# Fitting a nanobody to Gp085

How does a binder grip greasy side chains when polar and charged groups lie right beside them? This site on Gp085, from Pepyhexavirus, combines aromatic rings, exposed backbone and acidic loop residues. Our binder is a nanobody, whose three variable loops are called CDR1, CDR2 and CDR3. Every structure and outcome here is computed by a predictive model, and none is measured.

Target sequence: MTDTLYLKEVFVGDTHQFAWLYATNTMNAESTPFPTEDEMITHVVGVFRDELFDENKLVVEATEEQREKLAVEYQKQFGVVDIPVDPPVEDEVPTVEPT

Starting nanobody: QVQLQESGGGLVQPGGSLRLSCAASGDFDSVFLVGWYRQAPGHQRELVAVKRNQDREFYTESVKGRFTISRDNARKMVYLQMNSLKPEDTAVYYCNAILLVSSGGDLEDYSYWGQGTQVTVSS

In silico complex, binder last:
């Protein structure tokens, strides 16, 4: 029963824009449209910073490219040296949480 | 549904301070985010600050350390304290609320806006 964040594309007239949709079990909230993906990414990091990288709190439905943008933007906004989780060599131990 | 009304704008010298207020009426308990946006002439409206409940705030880079958003749920108020104001902060400032709405309900707006209040920073 984990909340989900969707990063989605929308059209405002002829303009391709970006929005997030936050969904709980029964309730939704959707952002206003952003002119660029980077503006949406910036807003998402600001709003969801505490749960964005904790799958037990928030499932993020995003492309790998978007996930990389989220991580870069998080470091930019908060200055935390949160070692990016490069995909480790996946031998035997799954990586569940970043350090 | 909520209705939002801003106040507190005005003319101030560079380095000065202003406190914007946003009074909400209606279903403030359904509000997921409160925020302040601003729009200067000839520019798109831009995000200034947002706040989830009491403890999660975001500020655009140009206002960090100078502006503080706050939310008083009991009084249904949202505030923007603006310190160390600069001429580039000149804009109409809009209060915004994004609501949590039932996923199975009718098509409703998630987003509600005030009418705006002018802030002018000039010598």
């Amino acid at each position: 029963m984990t909340d989900t964040l969707y990063l989605k594309e929308v059209f405002v007239g002829d303009t391709h824009q970006f929005a997030w949709l936050y969904a709980t079990n029964t309730m939704n909230a959707e952002s206003t449209p952003f002119p660029t993906e980077d503006e949406m990414i910036t807003h998402v990091v600001g709003v969801f910073r505490d749960e964005l990288f904790d799958e037990n709190k928030l499932v993020v439905e995003a492309t790998e490219e978007q996930r990389e943008k989220l991580a870069v933007e998080y470091q930019k906004q908060f200055g935390v040296v949160d070692i990016p989780v490069d995909p480790p060599v996946e031998d035997e131990v799954p990586t569940v949480e970043p350090t | 549904q909520v209705q939002l009304q801003e106040s507190g704008g005005g003319l101030v010298q560079p380095g000065g301070s202003l406190r914007l207020s946003c009074a909400a009426s209606g279903d403030f308990d359904s509000v997921f985010l409160v925020g302040w946006y601003r729009q200067a002439p000839g520019h798109q409206r831009e995000l200034v600050a947002v706040k989830r409940n009491q403890d999660r705030e975001f500020y655009t880079e140009s206002v960090k350390g100078r502006f503080t958003i706050s939310r008083d749920n009991a009084r249904k108020m949202v505030y923007l304290q603006m310190n160390s104001l600069k001429p580039e902060d000149t804009a109409v400032y809009y209060c915004n609320a994004i609501l949590l709405v039932s996923s199975g309900g009718d098509l409703e707006d998630y987003s509600y806006w005030g009418q705006g209040t002018q802030v002018t920073v000039s010598s």

Numbering runs sequentially along each chain and follows no antibody scheme. Substitutions are always in the binder, and each design is compared with the parent sequence, the best so far.

## Design 1: Phe58Tyr

Phe58, in CDR2, rests against the target's helical Thr42, Gly46 and Gln77. What do we expect of Phe58Tyr?

Result: Probably diminished binding. Tyrosine touches the same residues, so the contacts do not explain the loss. Its hydroxyl may give up water without finding a partner.

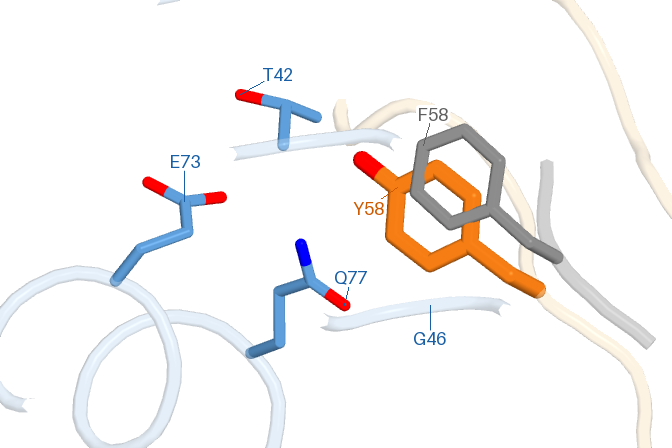
Phe58Tyr near target Thr42, Gly46 and Gln77, with the old side chain gray, the new one orange and target residues blue. Only one of the repeated predictions is pictured each time, with dashes for its possible hydrogen bonds; only those that persist from model to model count as bonds in the text.

## Design 2: Arg56Thr, Leu99Lys, Val101Tyr, Ser111Asn

Arg56, in CDR2, forms a salt bridge with target Asp50. In CDR3, Val101 pairs its backbone with target Asn28, Leu99 grazes Asn28 and Ala29, and Ser111 grazes Thr32. Do these substitutions make a better or a worse binder?

Result: A better binder, by prediction. Tyr101 keeps the backbone bond, lies against target Asn28 and hydrogen-bonds to Glu30, while Asn111 bonds to target Thr32. These additions may outweigh the lost salt bridge and some lost CDR3 packing, though no substitution can be credited alone. All four enter the parent sequence.

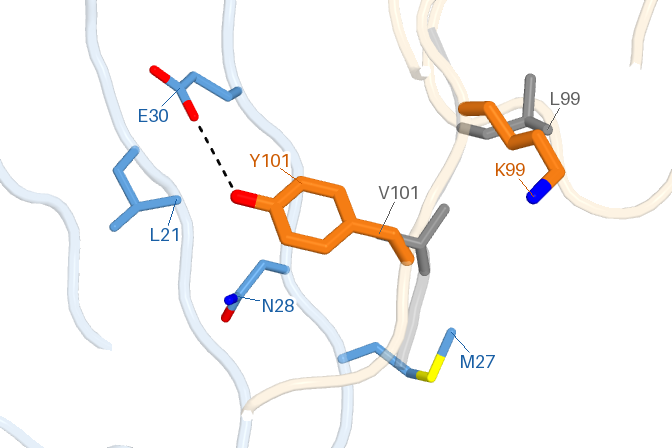
Val101Tyr and Leu99Lys near target Met27, Asn28 and Glu30.

## Design 3: Gln54Asp, Ser102Lys, Gly104Met

Gln54 in CDR2 and Gly104 in CDR3 have no lasting target contact, and Ser102 only brushes target Thr26 and Met27. Would you rate this trio positive, negative or null for affinity?

Result: Positive, most likely, and all three are kept. Lys102 lies against target Met27, presumably through its hydrocarbon stem, and framework Trp113 packs against target Thr32. Asp54 and Met104 make no steady contact, so the source of the gain is uncertain.

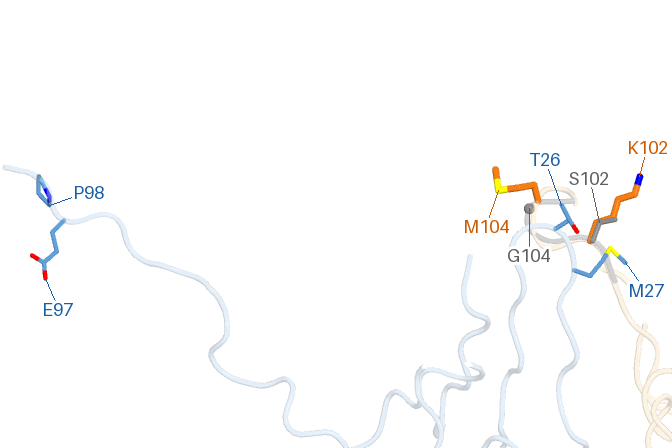
Ser102Lys and Gly104Met with target Thr26, Met27, Glu97 and Pro98.

## Design 4: Arg52Tyr, Phe58Gln, Ser103Ile

Arg52, in CDR2, bonds to the backbone of target Val47, leans on Phe48 and forms a salt bridge with Glu51. Phe58 covers the target's helices, and Ser103 in CDR3 hydrogen-bonds to target Thr26. Might this variant bind more poorly?

Result: Yes, far poorer binding is expected, and no reliable complex emerges. Losing a charge pair, an aromatic contact and a hydroxyl together is probably too much.

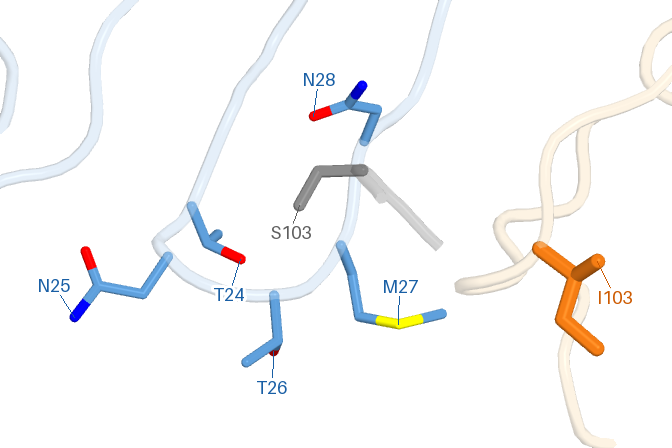
Ser103Ile overlaid on the parent pose, near target Thr26, Met27 and Asn28.

## Design 5: Phe32Met, Thr56Ser, Tyr101Phe, Ser103Asp

Phe32, in CDR1, nestles among target Trp20, Tyr22, Ala29 and Phe48. Thr56 skims the target around Arg49, while Tyr101 and Ser103 hold its Thr26–Glu30 stretch. Does this variant outperform the parent sequence?

Result: No, it is predicted to fall far short, with no trustworthy placement. Methionine may fill the aromatic cluster poorly, and aspartate cannot donate serine's side-chain hydrogen bond.

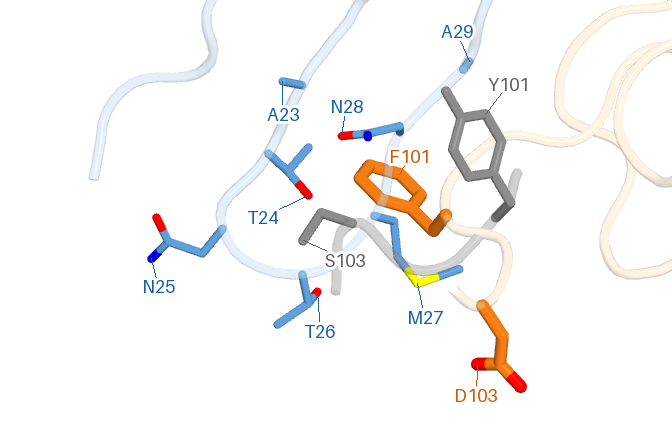
Tyr101Phe and Ser103Asp overlaid on the parent pose, beside target Thr26 through Ala29.

## Design 6: Arg52Val, Phe58Ser, Ser103Asn

Again we change the residues that engage target Glu51, Gly46 and Thr26, respectively. Should this set enhance or reduce affinity?

Result: It is expected to reduce affinity sharply, and the model finds no convincing pose. Valine and serine probably leave gaps where the larger CDR2 side chains lie.

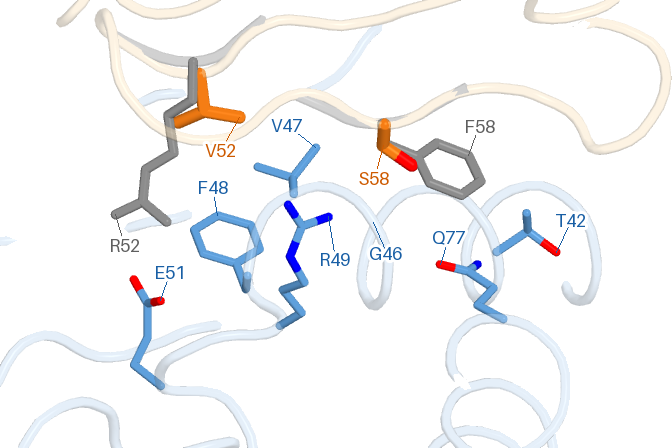
Phe58Ser and Arg52Val overlaid on the parent pose, near target Gly46, Val47, Phe48 and Glu51.

## Design 7: Arg52Glu, Phe58Leu, Tyr110Leu

Arg52 pairs with target Glu51, Phe58 covers Gly46, and Tyr110 in CDR3 rests on target Glu30. What binding outcome do we expect?

Result: Probably much diminished binding, with no dependable pose. Glu52 would face the like charge of target Glu51, a plausible cause, though two rings also disappear.

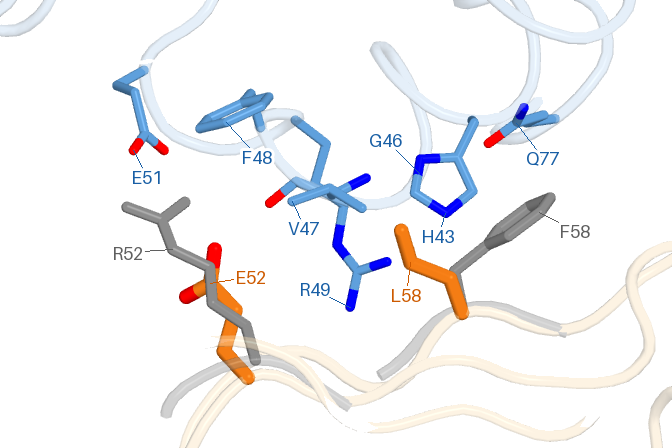
Phe58Leu and Arg52Glu overlaid on the parent pose, near target His43, Gly46 and Glu51.

## Design 8: Phe32Trp, Lys99Ile, Lys102Asp, Tyr110Thr

Phe32 occupies the target's aromatic cluster. Lys99 grazes target Asn28, Lys102 touches Met27, and Tyr110 touches Glu30. Is this a better or a worse binder?

Result: A much worse binder, by prediction. Trp32 reaches target Val47 but leaves Trp20 and Ala29, and Asp102 scarcely touches Met27. Thr110 gains a bond to target Glu30's backbone, yet binder Leu33, Arg52 and Glu57 each lose a contact. The larger ring may crowd its neighbours.

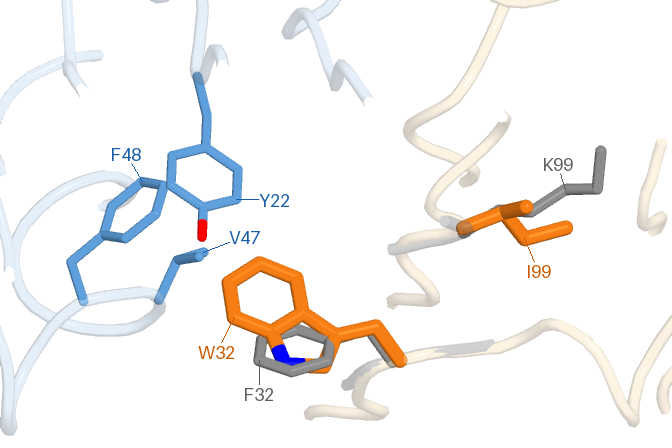
Phe32Trp and Lys99Ile with the parent overlaid on the new pose, near target Tyr22, Val47 and Phe48.

## Design 9: Ile98Asp

Ile98, in CDR3, only skims target Ala29 through Thr32. Is Ile98Asp positive, negative or null for affinity?

Result: Strongly negative, most likely, with no credible complex. Light contact evidently does not make a position free. A carboxylate here may be partly buried near target Glu30, or may disturb CDR3's shape.

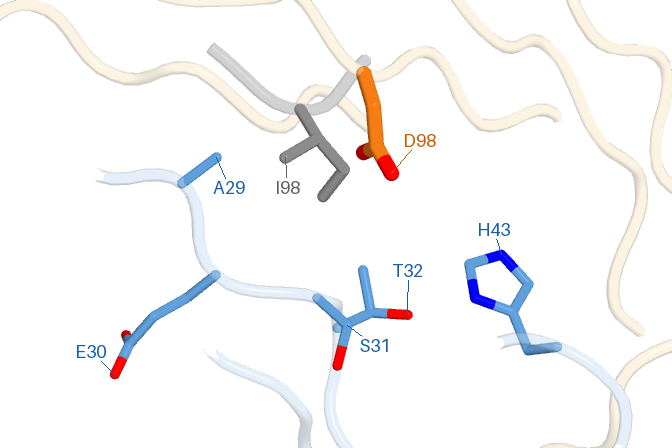
Ile98Asp near target Ala29, Glu30, Ser31 and Thr32.

## Design 10: Phe32Tyr, Tyr101Asn, Tyr110Lys

Phe32 sits among the target's rings, and both tyrosines contact target Glu30. Might this variant bind more poorly?

Result: Yes, much poorer binding is expected, and its placement is unresolved. Burying a hydroxyl at position 32 or removing two CDR3 rings could each be responsible.

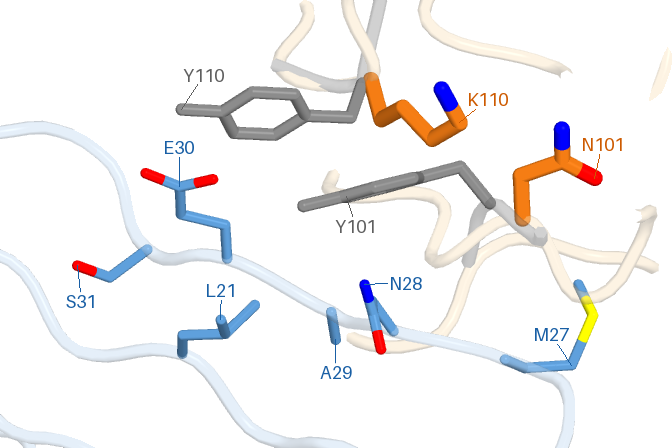
Tyr101Asn and Tyr110Lys overlaid on the parent pose, near target Asn28, Ala29 and Glu30.

## Design 11: Lys102Ser

Lys102 lies against target Met27. Does restoring serine outperform the parent sequence?

Result: No, predicted performance is on par, and lysine stays. Ser102 merely brushes target Thr26 and Met27, so lysine's packing probably does not account for the gain in design 3.

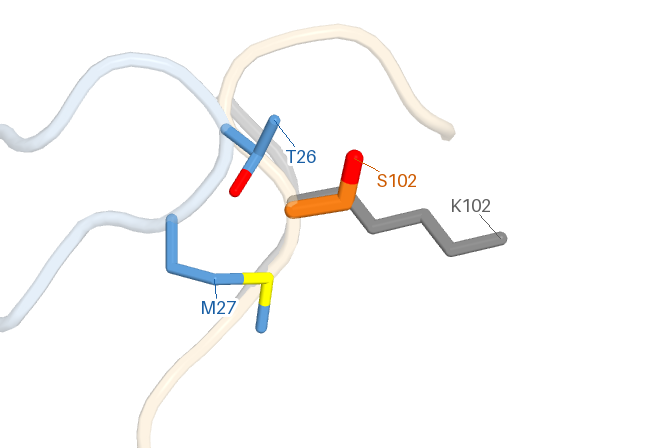
Lys102Ser beside target Thr26 and Met27.

## Design 12: Tyr101Phe, Met104Asp, Asn111Asp

Tyr101 bonds to target Asn28 and Glu30, Met104 has no steady partner, and Asn111 bonds to target Thr32. Should these substitutions enhance or reduce affinity?

Result: They are expected to do neither, and the parent stands. Phe101 keeps the backbone bond and packs along target Asn28 to Glu30, while Asp111 still bonds to Thr32. The tyrosine hydroxyl therefore seems dispensable.

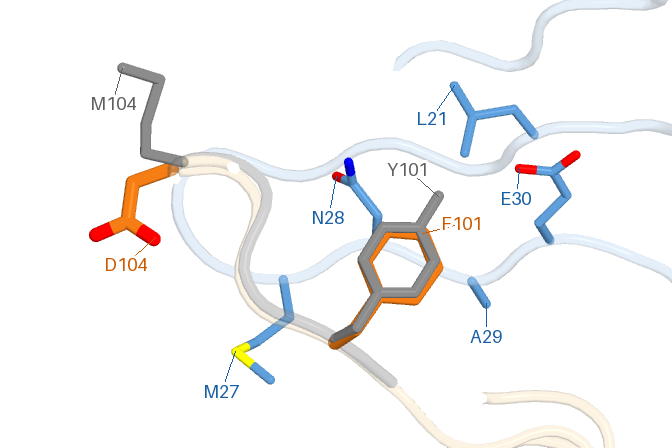
Tyr101Phe and Met104Asp with target Asn28, Ala29 and Glu30.

## Design 13: Phe32Val, Leu33Asp, Lys99Leu, Leu100Gly

In CDR1, Phe32 fills the aromatic cluster and Leu33 touches target Trp20 and Val47. Lys99 grazes target Asn28, and Leu100 meets Met27. What outcome do we expect?

Result: Probably greatly diminished binding, with no reliable arrangement. Three hydrophobic contacts are trimmed or made charged, which likely leaves the target's greasy surface poorly covered.

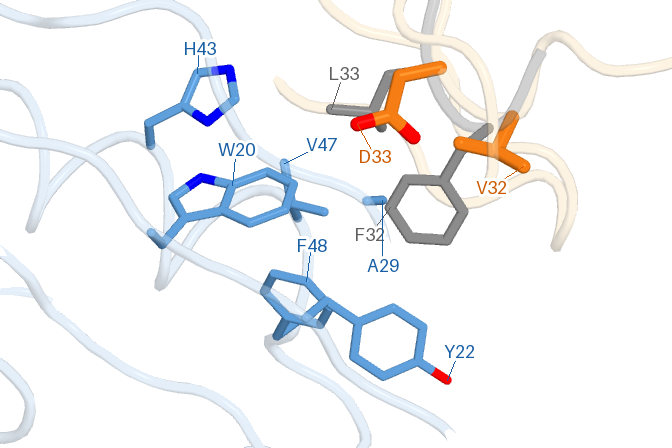
Phe32Val and Leu33Asp overlaid on the parent pose, near target Trp20, Tyr22, Val47 and Phe48.

## Design 14: Thr56Asp

Thr56 lightly touches target Gly46, Val47, Arg49 and Asp50. Does aspartate make a better or a worse binder?

Result: A far worse binder, the model predicts. Asp56 sits close to target Asp50 and Glu51, and the pose shifts. Binder Arg52 and Glu57 lose their hydrogen bonds to the target's backbone or its Arg49. Repulsion between like charges is the likely trigger.

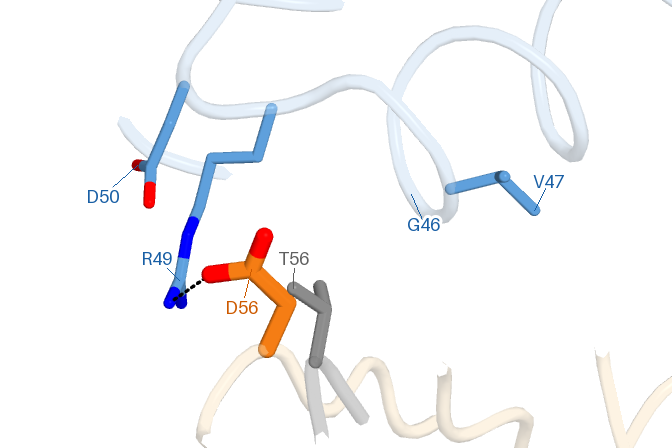
Thr56Asp near target Val47, Arg49 and Asp50.

## Design 15: Val50Ser

Val50, in CDR2, makes only glancing contact with target His43 and Val47. Is Val50Ser positive, negative or null for affinity?

Result: Positive, most likely, and serine joins the parent sequence. Ser50 hydrogen-bonds to target His43. Binder Arg52 and Thr56 now pack against target Val47, and Phe58 trades target Gln77 for His43, although Asn111 loses some packing. A small polar residue probably lets CDR2 settle closer to the helix.

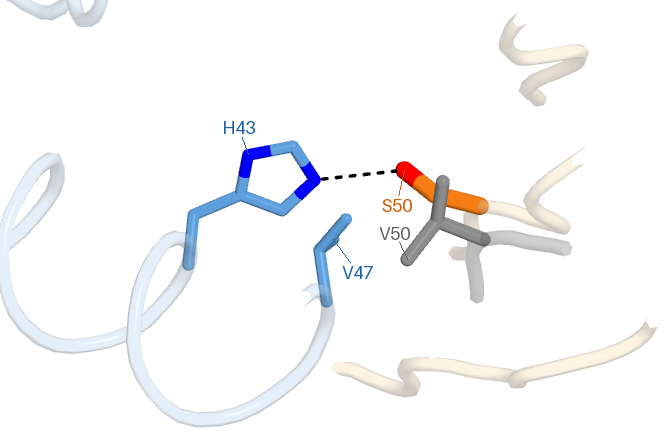
Val50Ser beside target His43 and Val47.

## Design 16: Ser103Thr

Ser103 now hydrogen-bonds to target Thr26, Met27 and Asn28. Might Ser103Thr bind more poorly?

Result: No, predicted binding is similar, and serine stays. Threonine keeps every contact, apparently because it retains the hydroxyl and has room for its methyl.

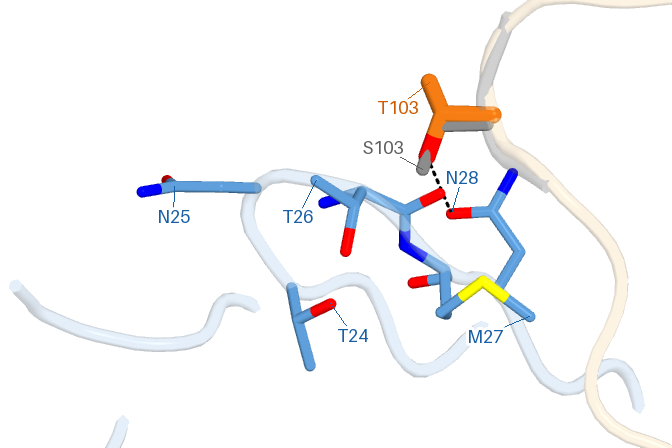
Ser103Thr beside target Thr26, Met27 and Asn28.

## Design 17: Phe32Leu, Leu33Ile, Thr56Ile, Leu100Val

Phe32 and Leu33 cover target Trp20 and its neighbours, Thr56 meets target Val47 and Arg49, and Leu100 meets Met27. Does this variant outperform the parent sequence?

Result: No, it is predicted to do far worse. Leu32 only grazes target Tyr22 and Ala29, Ile33 loses Val47, and Ile56 loses Arg49, while Val100 keeps Met27. Shape seems to matter beyond hydrophobicity.

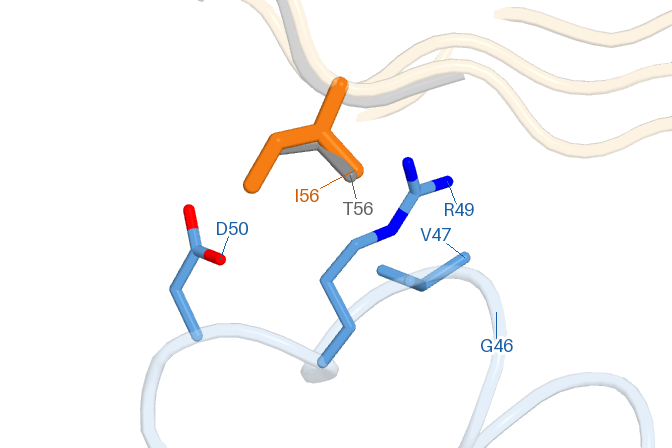
Thr56Ile near target Val47, Arg49 and Asp50.

## Design 18: Asn96Ala

Asn96, at the base of CDR3, just reaches target Thr32. Should Asn96Ala enhance or reduce affinity?

Result: It is expected to reduce affinity greatly. Ala96 makes no steady contact, and binder Leu33, Ser50 and Arg52 lose packing against target Trp20, His43 and Val47, respectively. Asparagine may support the binder's shape, since its direct contact explains little.

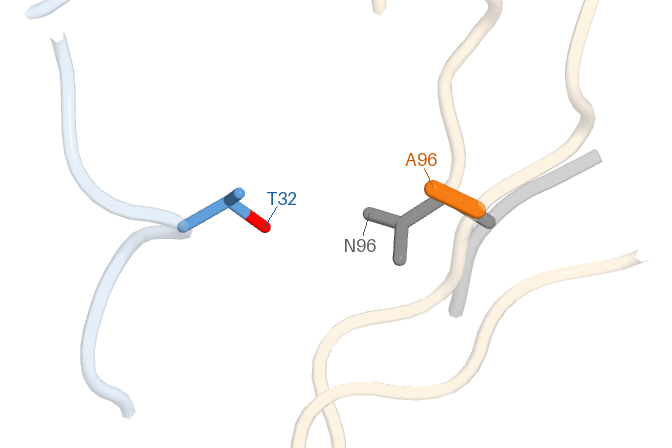
Asn96Ala near target Thr32.

## Design 19: Phe32Val, Arg52Lys, Glu57Asp

Phe32 fills the aromatic cluster, Arg52 pairs with target Glu51, and Glu57 in CDR2 bonds through its backbone to target Arg49. What outcome do we expect?

Result: Probably diminished binding. Lys52 and Asp57 preserve their predecessors' contacts, whereas Val32 only brushes target Ala29. The missing ring is the likeliest cause, though it is not tested alone.

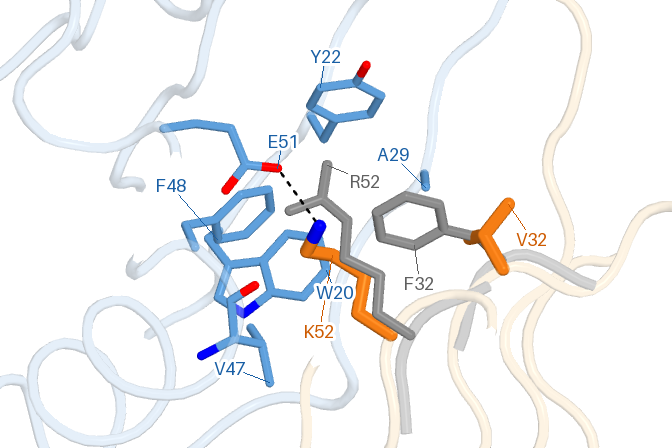
Arg52Lys and Phe32Val near target Trp20, Tyr22, Phe48 and Glu51.

## What does this target want?

Design 15 is the overall best, with a confidently modelled interface and far better predicted binding than the start. It carries Val50Ser, Gln54Asp, Arg56Thr, Leu99Lys, Val101Tyr, Ser102Lys, Gly104Met and Ser111Asn.

Final nanobody: QVQLQESGGGLVQPGGSLRLSCAASGDFDSVFLVGWYRQAPGHQRELVASKRNDDTEFYTESVKGRFTISRDNARKMVYLQMNSLKPEDTAVYYCNAIKLYKSMGDLEDYNYWGQGTQVTVSS

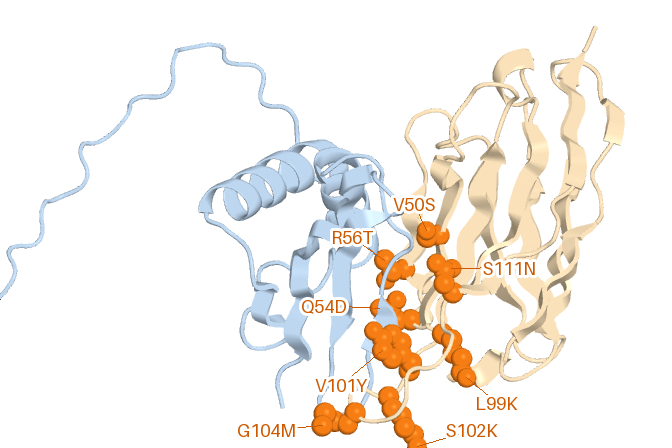
The final complex, with the target pale blue, the binder pale orange and side chains that differ from the start as orange spheres.

The predictions favor binder Phe32 and Leu33 against the hydrophobic patch around target Trp20. Every design replacing Phe32 fares worse, though always with other substitutions present. In CDR2, they favor a small hydroxyl at 50 for target His43, a positive charge at 52 for target Glu51, and phenylalanine at 58 against the helix.

In CDR3, they favor backbone pairing with target Thr26 and Asn28, an aromatic ring at 101, serine or threonine at 103, and a hydrogen-bonding partner at 111 for target Thr32. Positions 102 and 104 appear more forgiving.

The predictions argue against aspartate at binder positions 56 and 98, tyrosine at 58 and alanine at 96. Even a residue that scarcely touches the target may be costly to change.